# A nanobody interface on ribosomal protein bS18

A helical glutamine stands out on this target, ringed in the starting complex by side chains from all three of a nanobody's binding loops. The target is the small ribosomal subunit protein bS18 from Alphaproteobacteria. All structures and binding outcomes described here were computed, and none was measured.

Target sequence: MRKNNLNAKTRSCPLEGVGADLINYKNIKLLEQFVSERGKILPSRITGVHAKKQRALKKEIKRARALALLPYEYI

Starting nanobody: QVQLQESGGGLVQAGGSLRLSCAASGSISSINFMGWYRQAPGKEREFVAGISDLGIKYYADSVKGRFTISRDNDTVYLQMNSLKPEDTAVYYCAAARFLGRLLSGRPDYWGQGTQVTVSS

The predicted pose of the binder on its target:
């Protein structure tokens, strides 16, 4: 495995200036940026997202999936 | 197929500035994320900055506050200010459909690279 994945702990949070109200299940374009090609939620060590906003992303992505607005996997 | 062409590299004294450009052409409708990696001699290629088609910006901590990424259609720019000798590297443009590929060093496309040299 390449050490590139460990560089995430040296990244700034990309959502620092994004209001928490924009992290919601209806904002599909935002949410889908934080899932992989396999539909997995990208870990914060990769994206640099703060713990609080990471929890919000996870919650709202799961909600969007339950409502069939996002897939569980792209395959 | 997507082609990425970097420009704007060069030699600059420490404290100086450079602006890199990367123009994407070809089948670009599927490219949602663009960004920059760099590789110094003897080191692994490392993430510098990225930008999404929504304008969300991603920075390595080592460059935040000094470098600014921006995007105008299919061209991505990296404004590099307050340059230090440790910024010396070949800078590679990268593009990907998925953020995870861009941020994990596995983009769908790489440019050929442009040399940035910062002298003290």
């Amino acid at each position: 495995m390449r050490k590139n994945n460990l560089n995430a702990k040296t990244r700034s949070c990309p959502l620092e200036g994004v209001g928490a109200d924009l992290i919601n299940y209806k904002n599909i374009k935002l949410l889908e940026q934080f899932v992989s090609e396999r539909g997995k939620i990208l870990p914060s060590r990769i994206t640099g997202v703060h713990a609080k906003k990471q929890r919000a992303l996870k919650k709202e992505i799961k909600r969007a999936r339950a409502l069939a607005l996002l897939p569980y996997e792209y395959i | 197929q997507v082609q990425l062409q970097e420009s704007g590299g060069g030699l600059v004294q420490a404290g100086g500035s450079l602006r890199l450009s990367c123009a994407a052409s070809g089948s670009i409708s599927s490219i949602n994320f663009m960004g920059w990696y760099r590789q110094a001699p003897g080191k692994e290629r490392e993430f510098v900055a990225g930008i999404s088609d929504l304008g969300i910006k991603y920075y390595a901590d080592s460059v935040k506050g000094r470098f600014t990424i921006s995007r105008d259609n299919d061209t991505v720019y990296l404004q590099m200010n307050s340059l230090k000798p440790e910024d010396t590297a070949v800078y590679y443009c990268a593009a990907a459909r998925f953020l995870g590929r861009l941020l994990s060093g596995r983009p769908d496309y790489w440019g050929q690279g442009t040399q940035v040299t910062v002298s003290s």

Residues are numbered sequentially along each chain, not by an antibody scheme. The glutamine, Q33, shared a helix with K29, L30, E32 and F34. The site also included a loop running through R11, S12 and P14, along with E37, L42, I46 and T47. Every change was made in the binder and judged against the running best, initially the starting nanobody.

## The helix face and the R11–I46 patch

Trial 1 made L54V/F98V. In CDR2, L54 had rested against target K29 and Q33, while F98 in CDR3 had leaned on target E37. The modelled interaction became far weaker, and no reliable pose emerged. Valine is shorter than either residue and may have failed to reach the target, though the loss could not be assigned to one position.

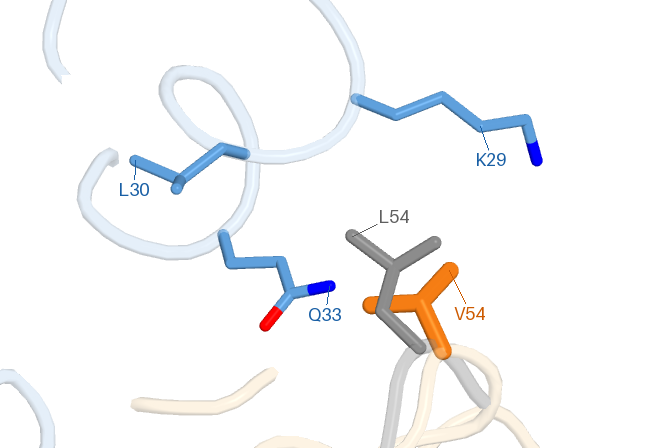
L54V beside target K29, L30 and Q33, with the old side chain gray, the new one orange and target residues blue. These views use one predicted model apiece and draw its polar contacts as dashes; the discussion ignores those that don't recur across predictions.

Trial 2 introduced L103R/S104Y in CDR3. L103 had formed a backbone hydrogen bond to target R11 and nestled against R11, I46 and T47, whereas S104 had only grazed target N5. The variant ranked worse and could not be placed with confidence. An arginine beside R11 might be repelled, but the bulky tyrosine could also have contributed.

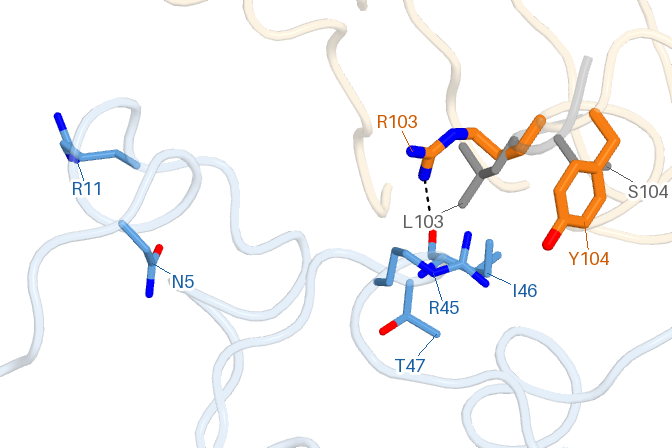
L103R/S104Y with target N5, R11, R45, I46 and T47.

In trial 3, L103W alone altered the same leucine lying against target R11, I46 and T47. The modelled interaction weakened, leaving no dependable pose. Tryptophan is also hydrophobic, so its large, rigid ring probably fitted the patch less well.

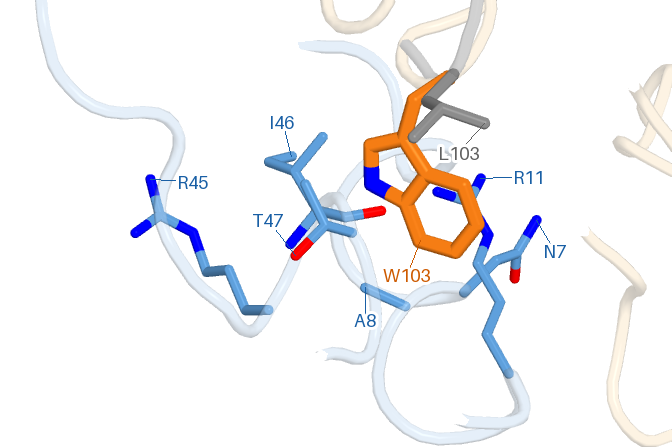
L103W laid onto the earlier design's pose, near target R11, I46 and T47.

Trial 4, L54Q/F98Q, replaced the leucine on target K29 and Q33 and the phenylalanine on target E37. This design ranked far worse, and its position on the target was uncertain. Even charged and polar target residues offer carbon stems for packing, and glutamine may have covered these poorly at one or both positions.

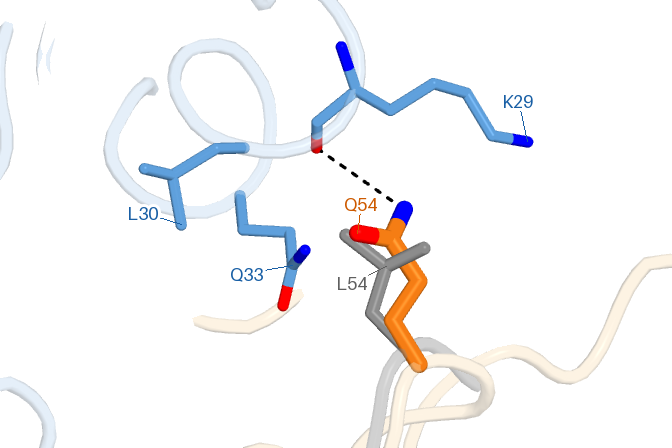
L54Q beside target K29, L30 and Q33.

Trial 5 combined D53G/G105A. D53 in CDR2 had hydrogen-bonded to target Q33, and G105 in CDR3 had made no lasting contact. A weaker modelled interaction followed, without a trustworthy pose. Removing a partner of Q33 was a plausible cause, although adding or removing glycine could also have altered either loop's shape.

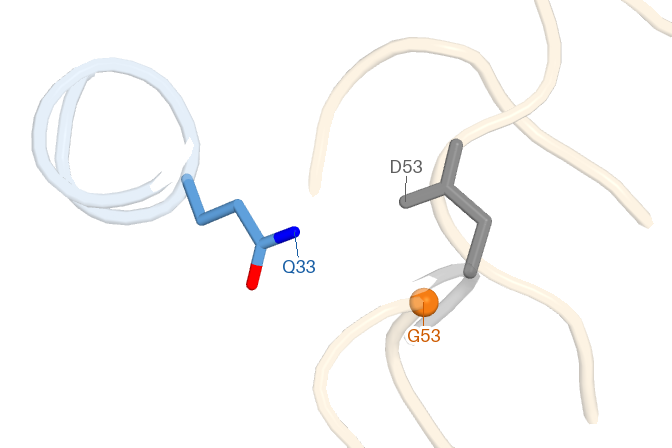
D53G beside target Q33.

Trial 6 brought N32K/S104L. N32 in CDR1 had no stable contact, and S104 had merely brushed target N5. The variant ranked better and became the running best, carrying both changes forward. L104 now lay against target I46, while binder K32 had no steady partner in this model. Extra hydrophobic packing beside L103 was the likelier explanation, but neither change was tested alone.

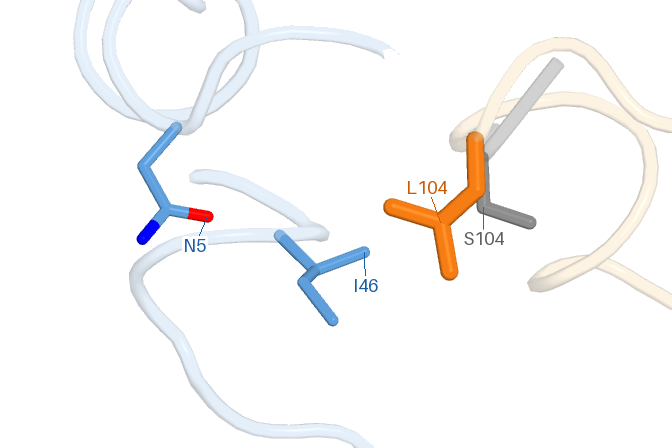
S104L with target N5 and I46.

## Around Q33 and F34

Trial 7 tested L54N by itself, at the leucine covering target K29 and Q33. The modelled interaction grew weaker. N54 still touched K29 and gained a hydrogen bond to Q33, as did binder Y58. Binder D53 exchanged its bond to Q33 for a salt bridge with K29, and binder I56 left target P14. The new polar contacts apparently did not repay the lost ones and the leucine's nonpolar cover, perhaps because polar groups must shed water before pairing.

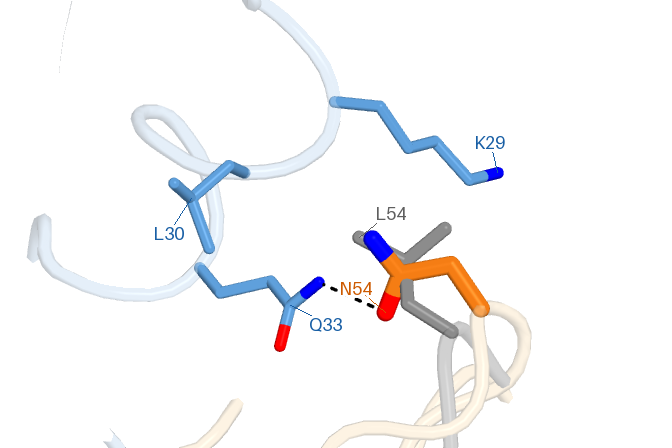
L54N with target K29, L30 and Q33.

Trial 8 paired F33H/L99F. Binder F33 in CDR1 had pressed against target Q33, and L99 in CDR3 against target F34 and L42. The pair ranked worse. Both H33 and F99 only skimmed Q33, and the packing on F34 and L42 was gone. A more polar ring at 33, a bulkier residue at 99, or both may have loosened the fit.

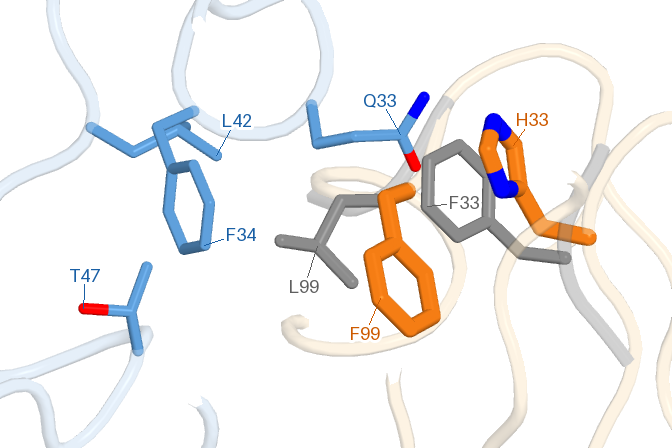
F33H/L99F with target Q33, F34, L42 and T47.

## The R11–P14 loop and its neighbors

Trial 9 made Y59S/L103E. Y59 in CDR2 had shared a backbone hydrogen bond with target S12, and L103 had sat on target R11, I46 and T47. The modelled interaction was far weaker, with no convincing pose. Glutamate might seem a natural partner for R11, but it would also put charge against nonpolar I46. Serine could in principle keep the backbone bond, and its share of the loss was unknown.

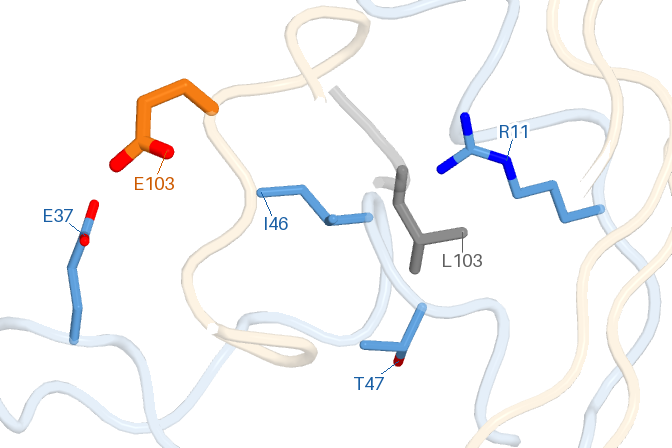
L103E laid onto the earlier design's pose, with target R11, E37, I46 and T47.

Trial 10, Y58V, changed a CDR2 tyrosine resting on target P14. The ranking stayed about the same, and the running best kept its tyrosine. V58 retained the P14 contact and also touched target R11, suggesting that a smaller nonpolar group could do comparable work here.

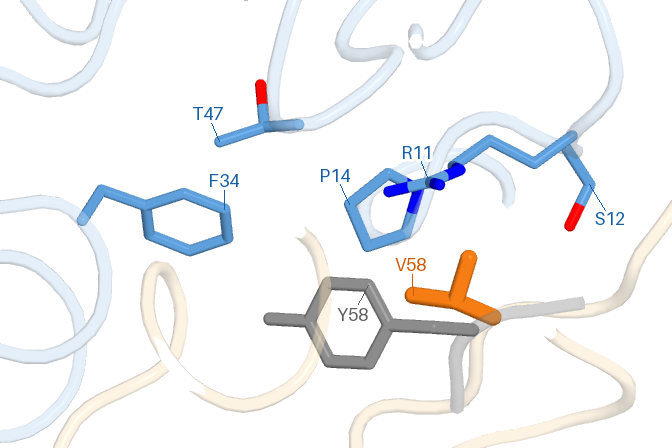
Y58V with target R11, S12, P14, F34 and T47.

In trial 11, L103E/L104T replaced the adjacent leucines, the first lying on target R11, I46 and T47 and the second on I46. The design ranked far worse and had no reliable placement. Stripping the hydrophobic cover from I46 was a likely reason, though the separate costs remained unresolved.

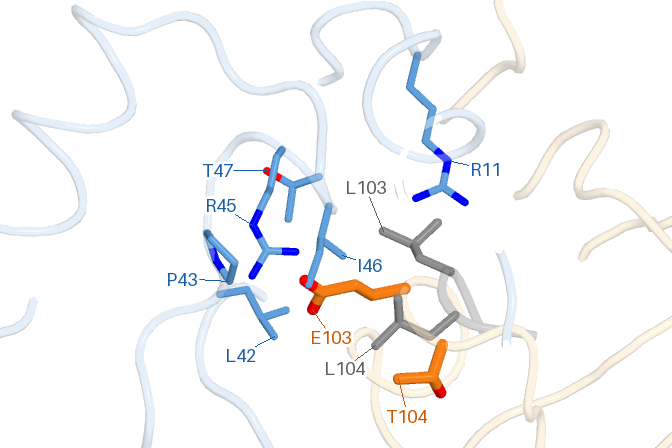
L103E/L104T laid onto the earlier design's pose, near target R11, L42, I46 and T47.

## CDR2 along the helix

Trial 12 introduced L54I/G105E. L54 had contacted target K29 and Q33, while G105 had no steady partner. The modelled interaction got stronger, and both changes entered the running best. I54 kept the same neighbors, E105 made no persistent contact, and binder I56 lost its packing on target P14. These contacts did not explain the gain, which could have come from either change.

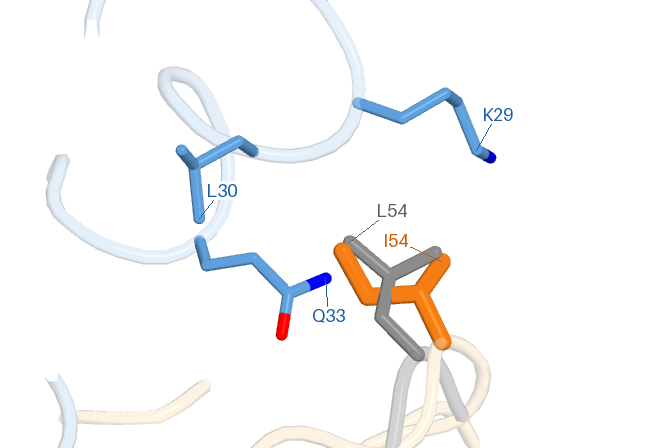
L54I beside target K29, L30 and Q33.

Trial 13, Y58F, removed just the hydroxyl from the ring on target P14. This variant ranked better and took over as the running best. F58 touched both P14 and target F34, and binder I54 now also reached target L30. Without its polar tip, the ring probably settled more easily against these nonpolar residues. Valine had also lacked the hydroxyl but had not reached F34, which may explain why it only matched tyrosine.

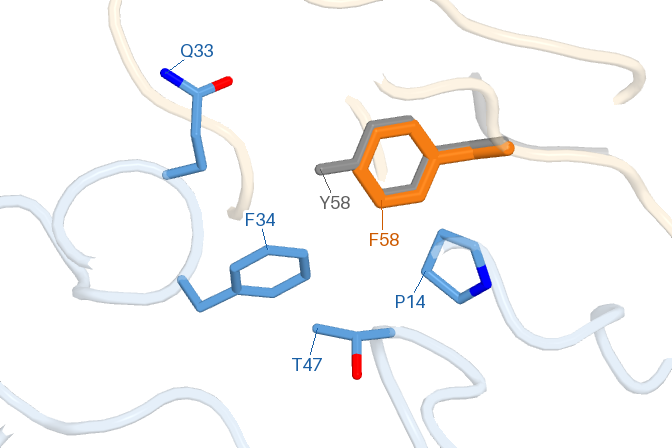
Y58F with target P14, Q33, F34 and T47.

## CDR3 and the flanking loops

Trial 14 made G100S/R106F in CDR3. G100 had lightly touched target L42, and R106 had no regular contact. The modelled interaction weakened. S100 packed against L42, F106 found no steady partner, and framework residue D61 lost a hydrogen bond to target S12. Losing glycine's flexibility or arginine's charge may have shifted the binder, but the contacts did not settle the cause.

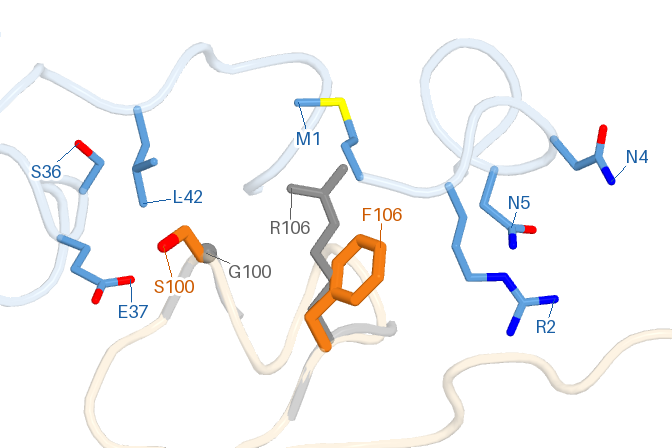
G100S/R106F with target residues including N4, S36, E37 and L42.

Trial 15 combined I56M/L103E. By this stage I56 in CDR2 lay against target L30, and L103 still covered target R11, I46 and T47. The result ranked far worse and yielded no credible pose. Every variant containing L103E had fared this way, which pointed to the glutamate, although it was never tested alone and methionine's effect stayed unknown.

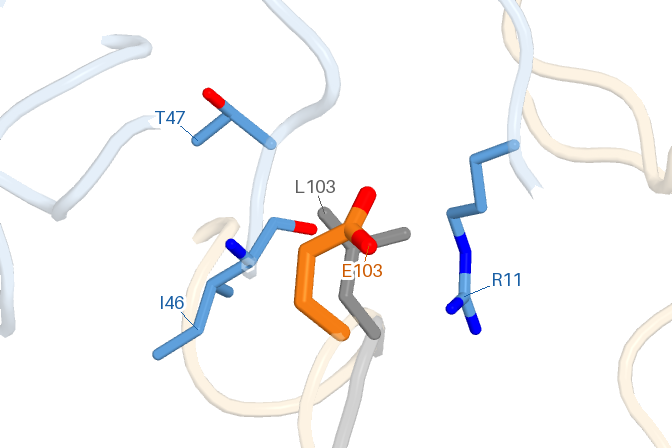
L103E with target R11, I46 and T47.

Trial 16 tested K32Y/L99Y. In the running best, binder K32 had come to form a salt bridge with target E32, and L99 lay on target F34 and L42. The modelled interaction became far weaker. Y32 held no steady contact, while Y99 turned to target E32 and Q33, hydrogen-bonding to the latter. Binder F33 and D53 lost their contacts with Q33, and I54 left L30. As with phenylalanine, a ring at 99 seemed unable to occupy leucine's place, though the lost salt bridge may also have mattered.

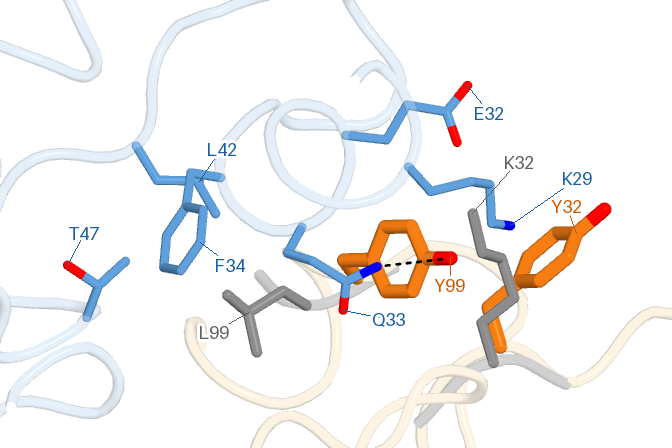
K32Y/L99Y with target K29, E32, Q33, F34, L42 and T47.

## The complex as a whole

The best design overall came from trial 13 and carried N32K/L54I/Y58F/S104L/G105E. It ranked far better than the starting nanobody, and its predicted interface was moderately confident.

Final nanobody: QVQLQESGGGLVQAGGSLRLSCAASGSISSIKFMGWYRQAPGKEREFVAGISDIGIKFYADSVKGRFTISRDNDTVYLQMNSLKPEDTAVYYCAAARFLGRLLLERPDYWGQGTQVTVSS

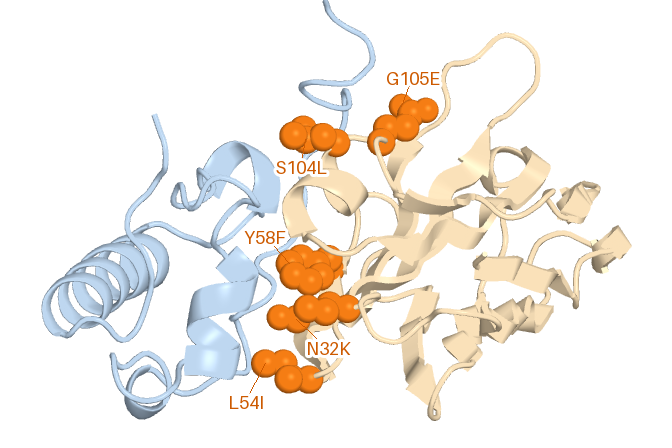
The whole final complex, with the target pale blue, the binder pale orange and side chains that differ from the start as orange spheres.

## What the target asks of a binder

The predictions favor well-fitted nonpolar side chains: leucines at binder 103 and 104 over target I46, leucine at 99 on F34 and L42, isoleucine or leucine at 54 along the helix, and phenylalanine at 58 between P14 and F34. The preferred model also keeps binder F33, S52 and D53 around target Q33, I56 on L30, and F98 on E37. Binder Y59 and D61 hydrogen-bond to the target's T10–S12 stretch, while K32, K64 and R101 pair with target E32, E16 and E37, respectively. Most of these roles were not tested singly.

The predictions most directly disfavor tryptophan at 103 and asparagine at 54. On the less certain evidence of paired changes, they also argue against charge at 103, rings at 99, and valine or glutamine at 54 and 98. Overall, they favor preserving close packing over trading it for new hydrogen bonds to Q33.